# A nanobody against heat shock protein HSP20

The target was heat shock protein HSP20 from Syntrophoarchaeum.

Target sequence: MVDLPEEVFTTPPRDPIVDLFLADGEIHVTCELLGVDEESIHVCVKERTLVIHATGGMDIHTREIWLPVPVETDEIKKHYKNGVLEIILKQRSS

Starting nanobody, numbered sequentially along the chain: QVQLQESGGGLVQAGGSLRLSCAASGNILSTSNNGWYRQAPGKEREFVAAIDIGGIIMYADSVKGRFTISRDNAKNTVYLQMNSLKPEDTAVYYCASGNNKYWGQGTQVTVSS

The two are predicted to dock like this:
């Protein structure tokens, strides 16, 4: 099988694409999130971690993305379309 | 106890290159998120580049395409390759680890025109 069955592992060829960059005081995160119910997608920030939780069928999808700068936790914009989740966070001045 | 040590800074002409290294006691660099930050005189410390525990790499837009972060877990070292340096890159560069809990003392990078 192309996908290896080790416990919890992902390989670069198969891993979901996560793109993150910081520009103009905003952090832009784009994450491939296939096979989930759009209405189940929950996004929050705990300390310095962006947490994405979603479900699809019987599967639970959780993604944690570390944030290198502090962000405003009450101004999270998200948009999901065609299996791609886009998240925009505003950097908080420390 | 965790200690981080930056090295590789110095004086370089604009257009030049430098490679910064961050060495750690213990294995903190392979078990946590790591980053490079910089601070120029009179300015706030700003984000430069990071690599998380899972290998996701992040850059500030101002350095993207010129700087490359990498990690060598066997050597317990994180690197910042800085190419096409500009005078505005002049700053003290700091390595951070443990989700920014631990910081090195910094290494000076000075880019002359």
């Amino acid at each position: 099988m192309v996908d290896l069955p080790e416990e919890v592992f992902t390989t670069p060829p198969r891993d979901p694409i996560v793109d993150l960059f910081l520009a103009d005081g905003e952090i832009h995160v784009t994450c491939e999130l296939l096979g989930v119910d759009e209405e189940s997608i929950h996004v929050c920030v705990k300390e310095r971690t962006l947490v994405i939780h979603a479900t699809g069928g019987m599967d639970i999808h959780t993604r944690e993305i570390w944030l290198p700068v502090p962000v405003e936790t009450d101004e999270i914009k998200k948009h999901y379309k065609n299996g791609v989740l886009e998240i925009i966070l505003k950097q908080r001045s420390s | 106890q965790v200690q981080l040590q930056e090295s590789g800074g110095g004086l370089v002409q604009a257009g030049g290159s430098l490679r910064l290294s961050c060495a750690a006691s213990g294995n903190i660099l392979s078990t946590s998120n790591n980053g490079w930050y910089r601070q120029a005189p009179g300015k706030e410390r700003e984000f430069v580049a990071a690599i998380d525990i899972g290998g996701i790499i992040m850059y500030a837009d101002s350095v993207k395409g010129r700087f490359t972060i990498s990690r060598d877990n066997a050597k317990n070292t994180v690197y910042l390759q800085m190419n096409s340096l500009k005078p505005e890159d002049t700053a003290v560069y700091y390595c951070a680890s443990g989700n920014n809990k631990y910081w090195g003392q910094g290494t000076q990078v000075t880019v002359s025109s």

Every structure and every effect described here came from computational prediction, and none was measured.

## CDR1 of the nanobody

We began in CDR1. When N34S was introduced into the starting design, our first parent, predicted binding held steady. The binder's N34 had only grazed the target's W66, and serine did the same. The binder's A50 lost its contact with that tryptophan, at no evident cost. With nothing gained, the parent stayed.

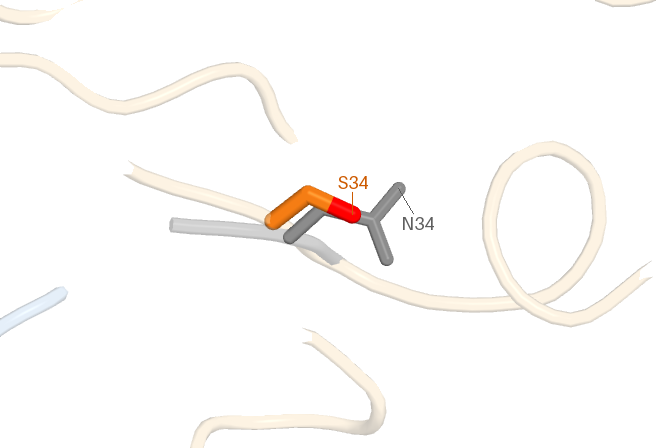
N34S in close-up, with the old side chain gray, the new one orange, and no target residue (blue in these views) near enough to be drawn. Only one of the repeated predictions is pictured each time, with dashes for its possible hydrogen bonds; only those that persist from model to model count as bonds in the text.

Next door, predicted binding after N33S was far worse than that of the parent. The binder's N33 had rested against the target's W66, but with serine there the complex could not be placed with any confidence. Both residues are small and polar, so the length or shape of the asparagine may have mattered, although we had no reliable structure in which to check. N33 was retained.

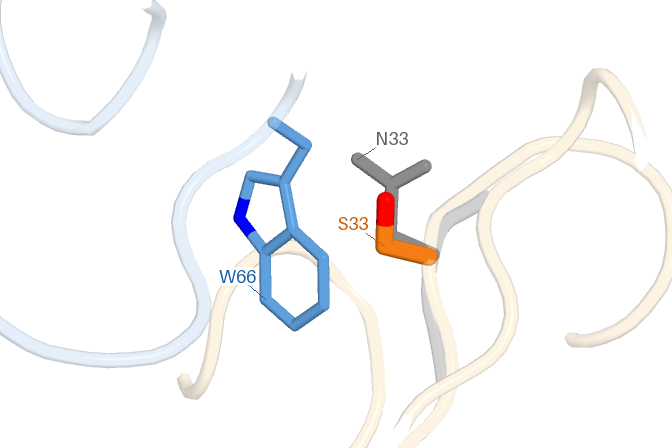
N33S beside the target's W66, with the mutant laid onto the earlier design's pose.

## CDR2 and the target strand around F21

Then came Y59W, and this mutant was predicted to bind far more strongly than the parent. The binder's Y59 had made only glancing contact with the target's F21 and L22. Tryptophan lay against the target's D19 and F21, and its backbone formed a hydrogen bond with the backbone of L22. The larger ring plausibly covered more of this strand and helped settle the main chains together. Y59W was carried forward.

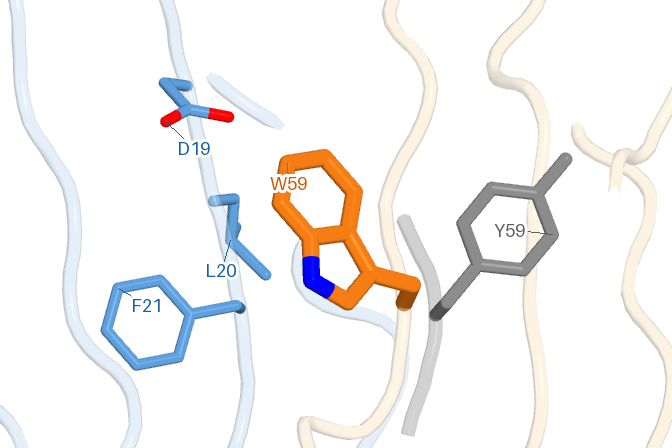
Y59W, shown with the target's D19, L20 and F21.

When I56L was introduced into that new parent, predicted binding improved. Isoleucine and leucine both leaned on the target's V18, so the hydrophobic partner was the same. Leucine branches farther from the backbone, which may have given it an easier fit. A hydrogen bond also appeared between N100, in the binder's CDR3, and the backbone of the target's P68. This mutant became the parent.

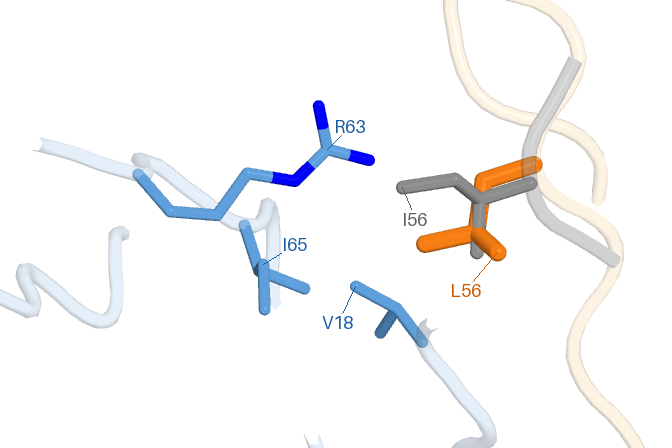
I56L, shown with the target's V18, R63 and I65.

Modelled binding after W59L was far worse than the parent's. Leucine kept the backbone hydrogen bond to the target's L22, while the binder's A50 lost touch with the target's W66. So that backbone bond was not sufficient. The ring's contacts with the target's D19 and F21 had not persisted in the parent, which left the loss only partly explained, but the ranking of tryptophan over both tyrosine and leucine suggested that a large aromatic group was useful. W59 stayed.

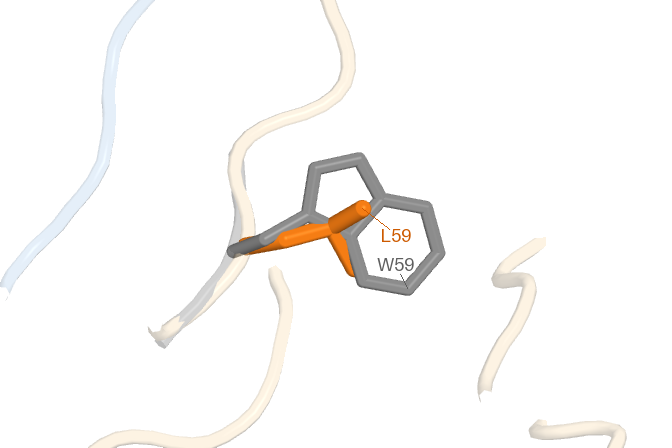
W59L in close-up, with no target residue near enough to be drawn.

## The loops around the target's W66

Back in CDR1, the T31S mutant had predicted binding on par with the parent's. Neither threonine nor serine made lasting contact with the target. Notice that the hydrogen bond from the binder's N100 to the target's P68 disappeared here without a penalty, so we could not lean on that bond to explain other results. The change was not kept.

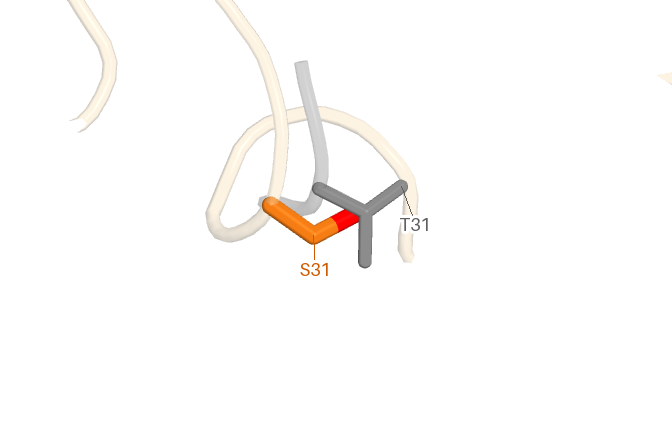
T31S in close-up, with no target residue within drawing range.

When N99F was introduced into CDR3, predicted binding declined sharply. The binder's N99 had only brushed the target's W66 in this parent, whereas phenylalanine sat firmly against it, and the bond from binder N100 to target P68 was again absent. Putting one aromatic ring against another sounds attractive, but the closer contact did not pay. Perhaps this position needed a small polar side chain. We stayed with the parent.

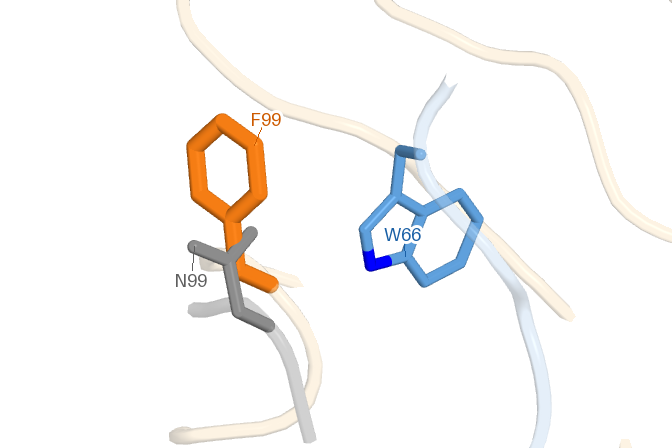
N99F next to the target's W66.

Computed binding after D52L, in CDR2, was worse than that of the parent. Leucine turned the aspartate's faint contact with the target's W66 into a close one, and the binder's N99 also moved against that ring. However, the binder's A50 and M58 both lost it, and the binder's L56 traded the target's V18 for I17 and L20. The added hydrophobic bulk seemed to displace its neighbours, and D52 was retained.

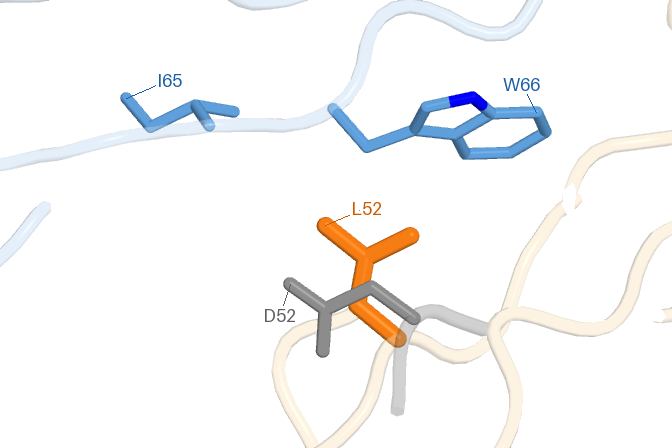
D52L, shown with the target's I65 and W66.

## CDR2 between the target's V18 and P68

The L56Y mutant was predicted to bind far more weakly than the parent. Leucine had nestled against the target's V18, but tyrosine hardly reached it, and the bond from binder N100 to target P68 was lost. A long, flat ring ending in a hydroxyl was probably a poor shape for a spot that had accepted both isoleucine and leucine. L56 stayed.

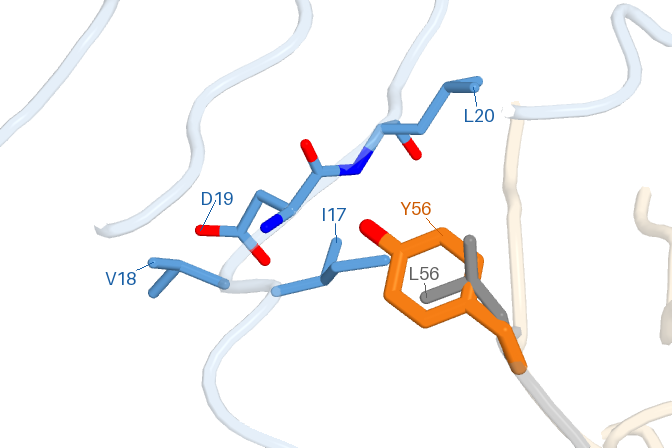
L56Y with the target's I17, V18, D19 and L20, the old binder laid onto the new pose.

When N33V and W59I were introduced together, predicted binding fell steeply. Valine still touched the target's W66, and isoleucine made backbone hydrogen bonds to the target's L20 as well as L22. Elsewhere, the binder's L56 reached the target's I65. The binder's N99 and N100 moved against W66 as its A50 and M58 came away, and N100 gave up its bond to the target's P68. We could not divide the blame, since other substitutions at each position had already fared badly alone. Neither change was kept.

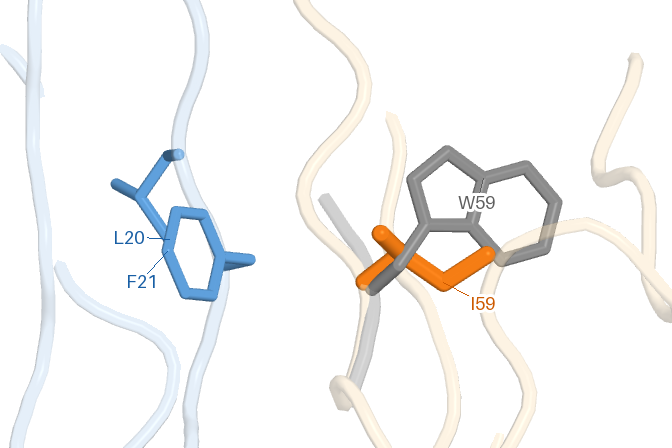
The W59I change of the double mutant, shown with the target's L20 and F21.

Predicted binding after A50F was worse than the parent's. The binder's alanine had touched the target's W66, and phenylalanine reached P68 too. But the binder's M58 left W66 and picked up the target's F21, its L56 gained the target's L20 and I65, and its N100 lost the bond to P68. The ring may have taken room that the methionine needed. We kept the alanine.

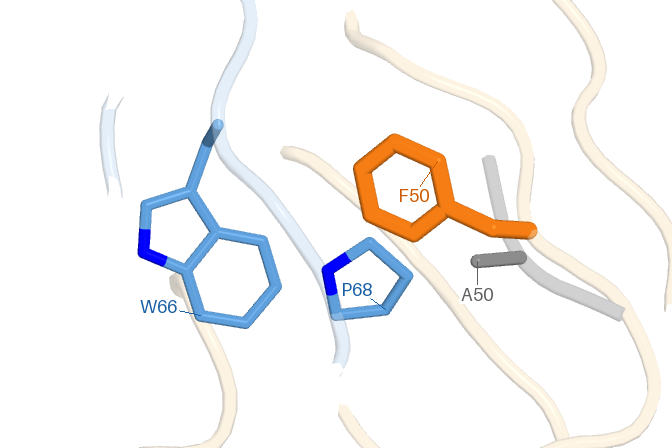
A50F, shown with the target's W66 and P68.

For the I57T mutant, modelled binding was about the same as the parent's. Both side chains only skimmed the target's L20, and the bond from binder N100 to target P68 once more vanished harmlessly. This binder position appeared to contribute little, which would explain why it accepted a hydroxyl group. The parent was unchanged.

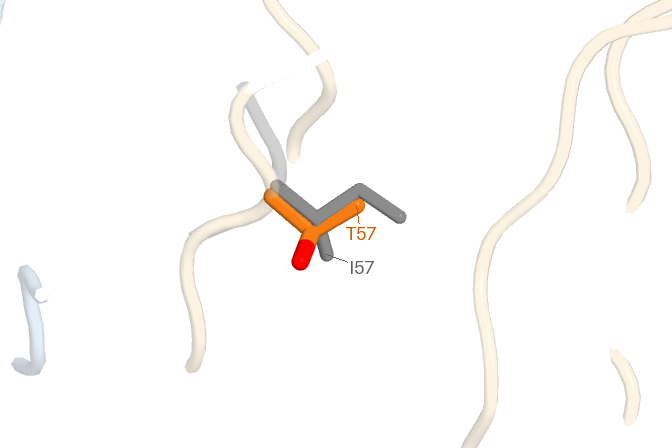
I57T in close-up, with no target residue close enough to appear.

## CDR3 and the target's R48 and W66

When N100D and K101D were introduced together into CDR3, predicted binding improved. Binder position 100 exchanged its hydrogen bond to the backbone of the target's P68 for a salt bridge with the target's R48. Position 101 had no lasting contact as either lysine or aspartate. Around them, the binder's N99 settled against R48 and hydrogen-bonded to the target's W66, and the binder's D52 closed in on the same ring.

A more negative loop should suit a nearby arginine. The salt bridge was the most visible explanation, but removing the lysine's positive charge could also have helped, and neither change was tested alone. Both were carried into the new parent.

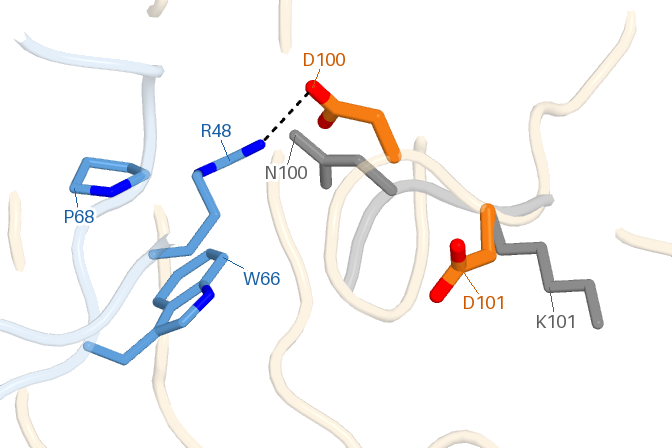
N100D and K101D, shown with the target's R48, W66 and P68.

Predicted binding after the pair M58L and N99V was far worse than that of this parent. The binder's M58 had spanned the target's L20, W66 and P68, whereas leucine kept L20 and P68 but missed W66. Valine at binder position 99 stayed against the target's R48 but lost the hydrogen bond to W66, having no polar group in its side chain. Each change thus removed a link to the tryptophan, and either or both could have caused the drop. Both were discarded.

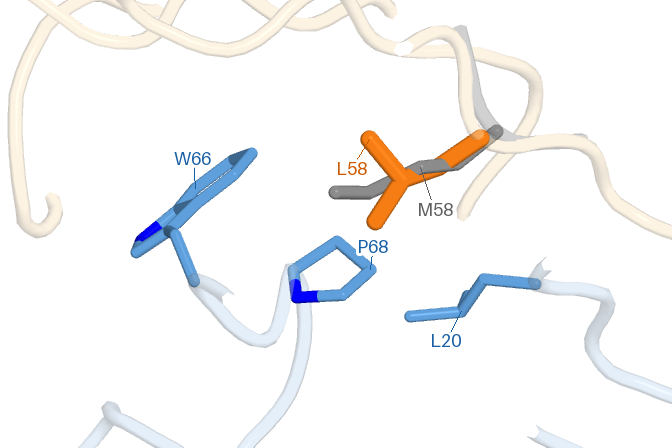
The M58L change of the double mutant, shown with the target's L20, W66 and P68.

## CDR1 and CDR2 facing the target's strands

The mutant carrying N33L and D52Y was predicted to bind far more weakly than the parent. The binder's N33 and D52 had both lain against the target's W66, and with the larger residues no trustworthy arrangement of the complex emerged. Crowding was a reasonable guess, but we could neither inspect it nor assign it to one change. The parent stood.

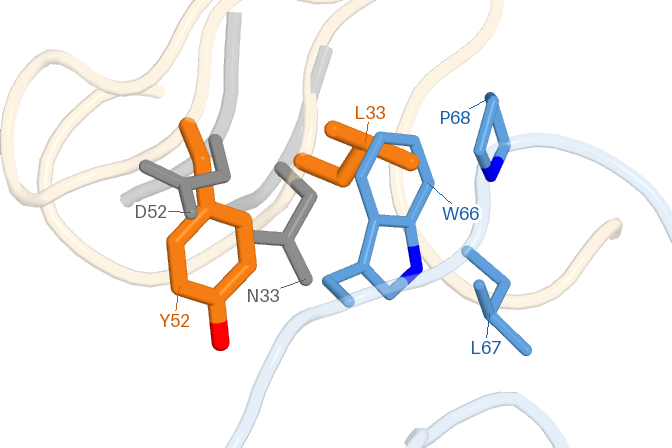
D52Y and N33L with the target's W66, L67 and P68, the mutant laid onto the earlier design's pose.

When N33I was introduced alone, predicted binding dropped a long way. Isoleucine still met the target's W66, but the binder's D52 lost that ring, and F47 in the binder's framework lost the target's V69. Serine had been smaller and polar, isoleucine was branched and hydrophobic, and neither could stand in for asparagine. That pointed to a need for its particular shape and amide group, so N33 stayed.

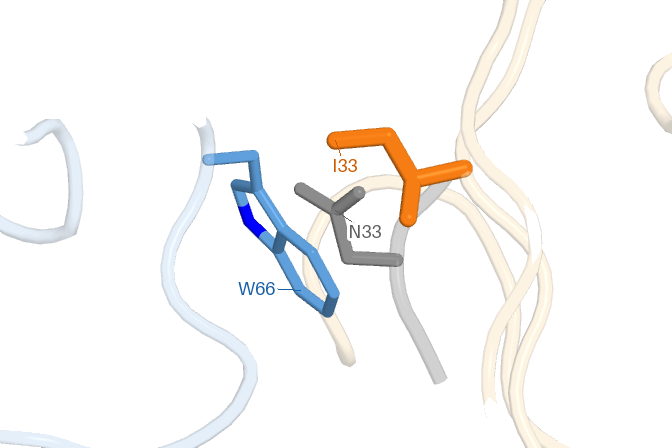
N33I beside the target's W66.

Computed binding after L56P was far worse than the parent's. The leucine's contact with the target's V18 was gone, proline found no stable partner, and the binder shifted on the target. In the new position, the binder's D61 lay against the target's F21 and its K64 formed a salt bridge with the target's D19, but these did not compensate. Proline has little reach and constrains the backbone, and either feature could have upset CDR2. The change was not kept.

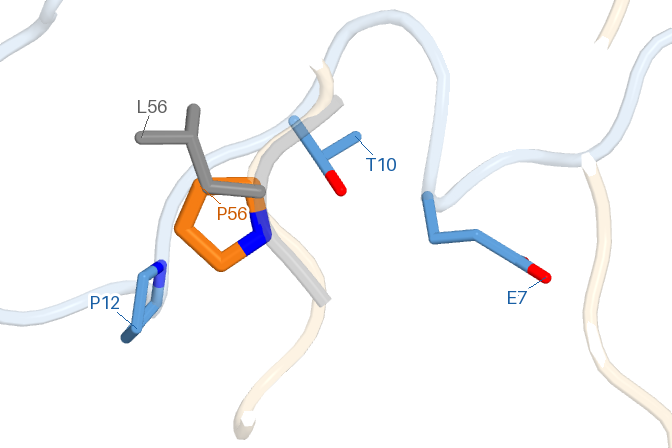
L56P with the target's E7, T10 and P12, the old binder laid onto the new pose.

## The interface as a whole

The best design carried I56L, Y59W, N100D and K101D. It was predicted to bind far better than the starting nanobody, and its interface was modelled with confidence.

Final sequence: QVQLQESGGGLVQAGGSLRLSCAASGNILSTSNNGWYRQAPGKEREFVAAIDIGGLIMWADSVKGRFTISRDNAKNTVYLQMNSLKPEDTAVYYCASGNDDYWGQGTQVTVSS

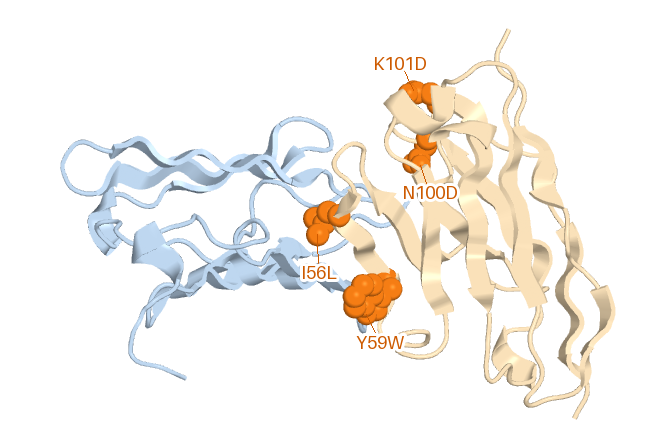
The whole final complex, with the target pale blue, the binder pale orange, and the side chains that differ from the start as orange spheres.

So what did this target want from a binder? Around the target's W66, the predictions favored small or flexible side chains: the binder's N33, A50, D52 and M58, with N99 supplying a hydrogen bond. Along the target's strand from V18 to A23, they favored leucine at binder position 56 and tryptophan at 59, with the backbones of W59 and D61 bonded to the target's L22. Near the target's R48, they favored an acidic CDR3, with D100 making the salt bridge and D101 accompanying it.

The binder's framework also took part, Y37 bonding to the backbone of the target's P68 and F47 covering L22, P68 and V69, though neither was varied. Binder positions 31, 34 and 57 each tolerated the one substitution tried.

The predictions argued against replacing the binder's N33, against tyrosine or proline at 56, and against a smaller aliphatic residue at 59. They also disfavored added hydrophobic bulk at 50, 52 or 99, where closer or wider contact with the target still came with weaker predicted binding.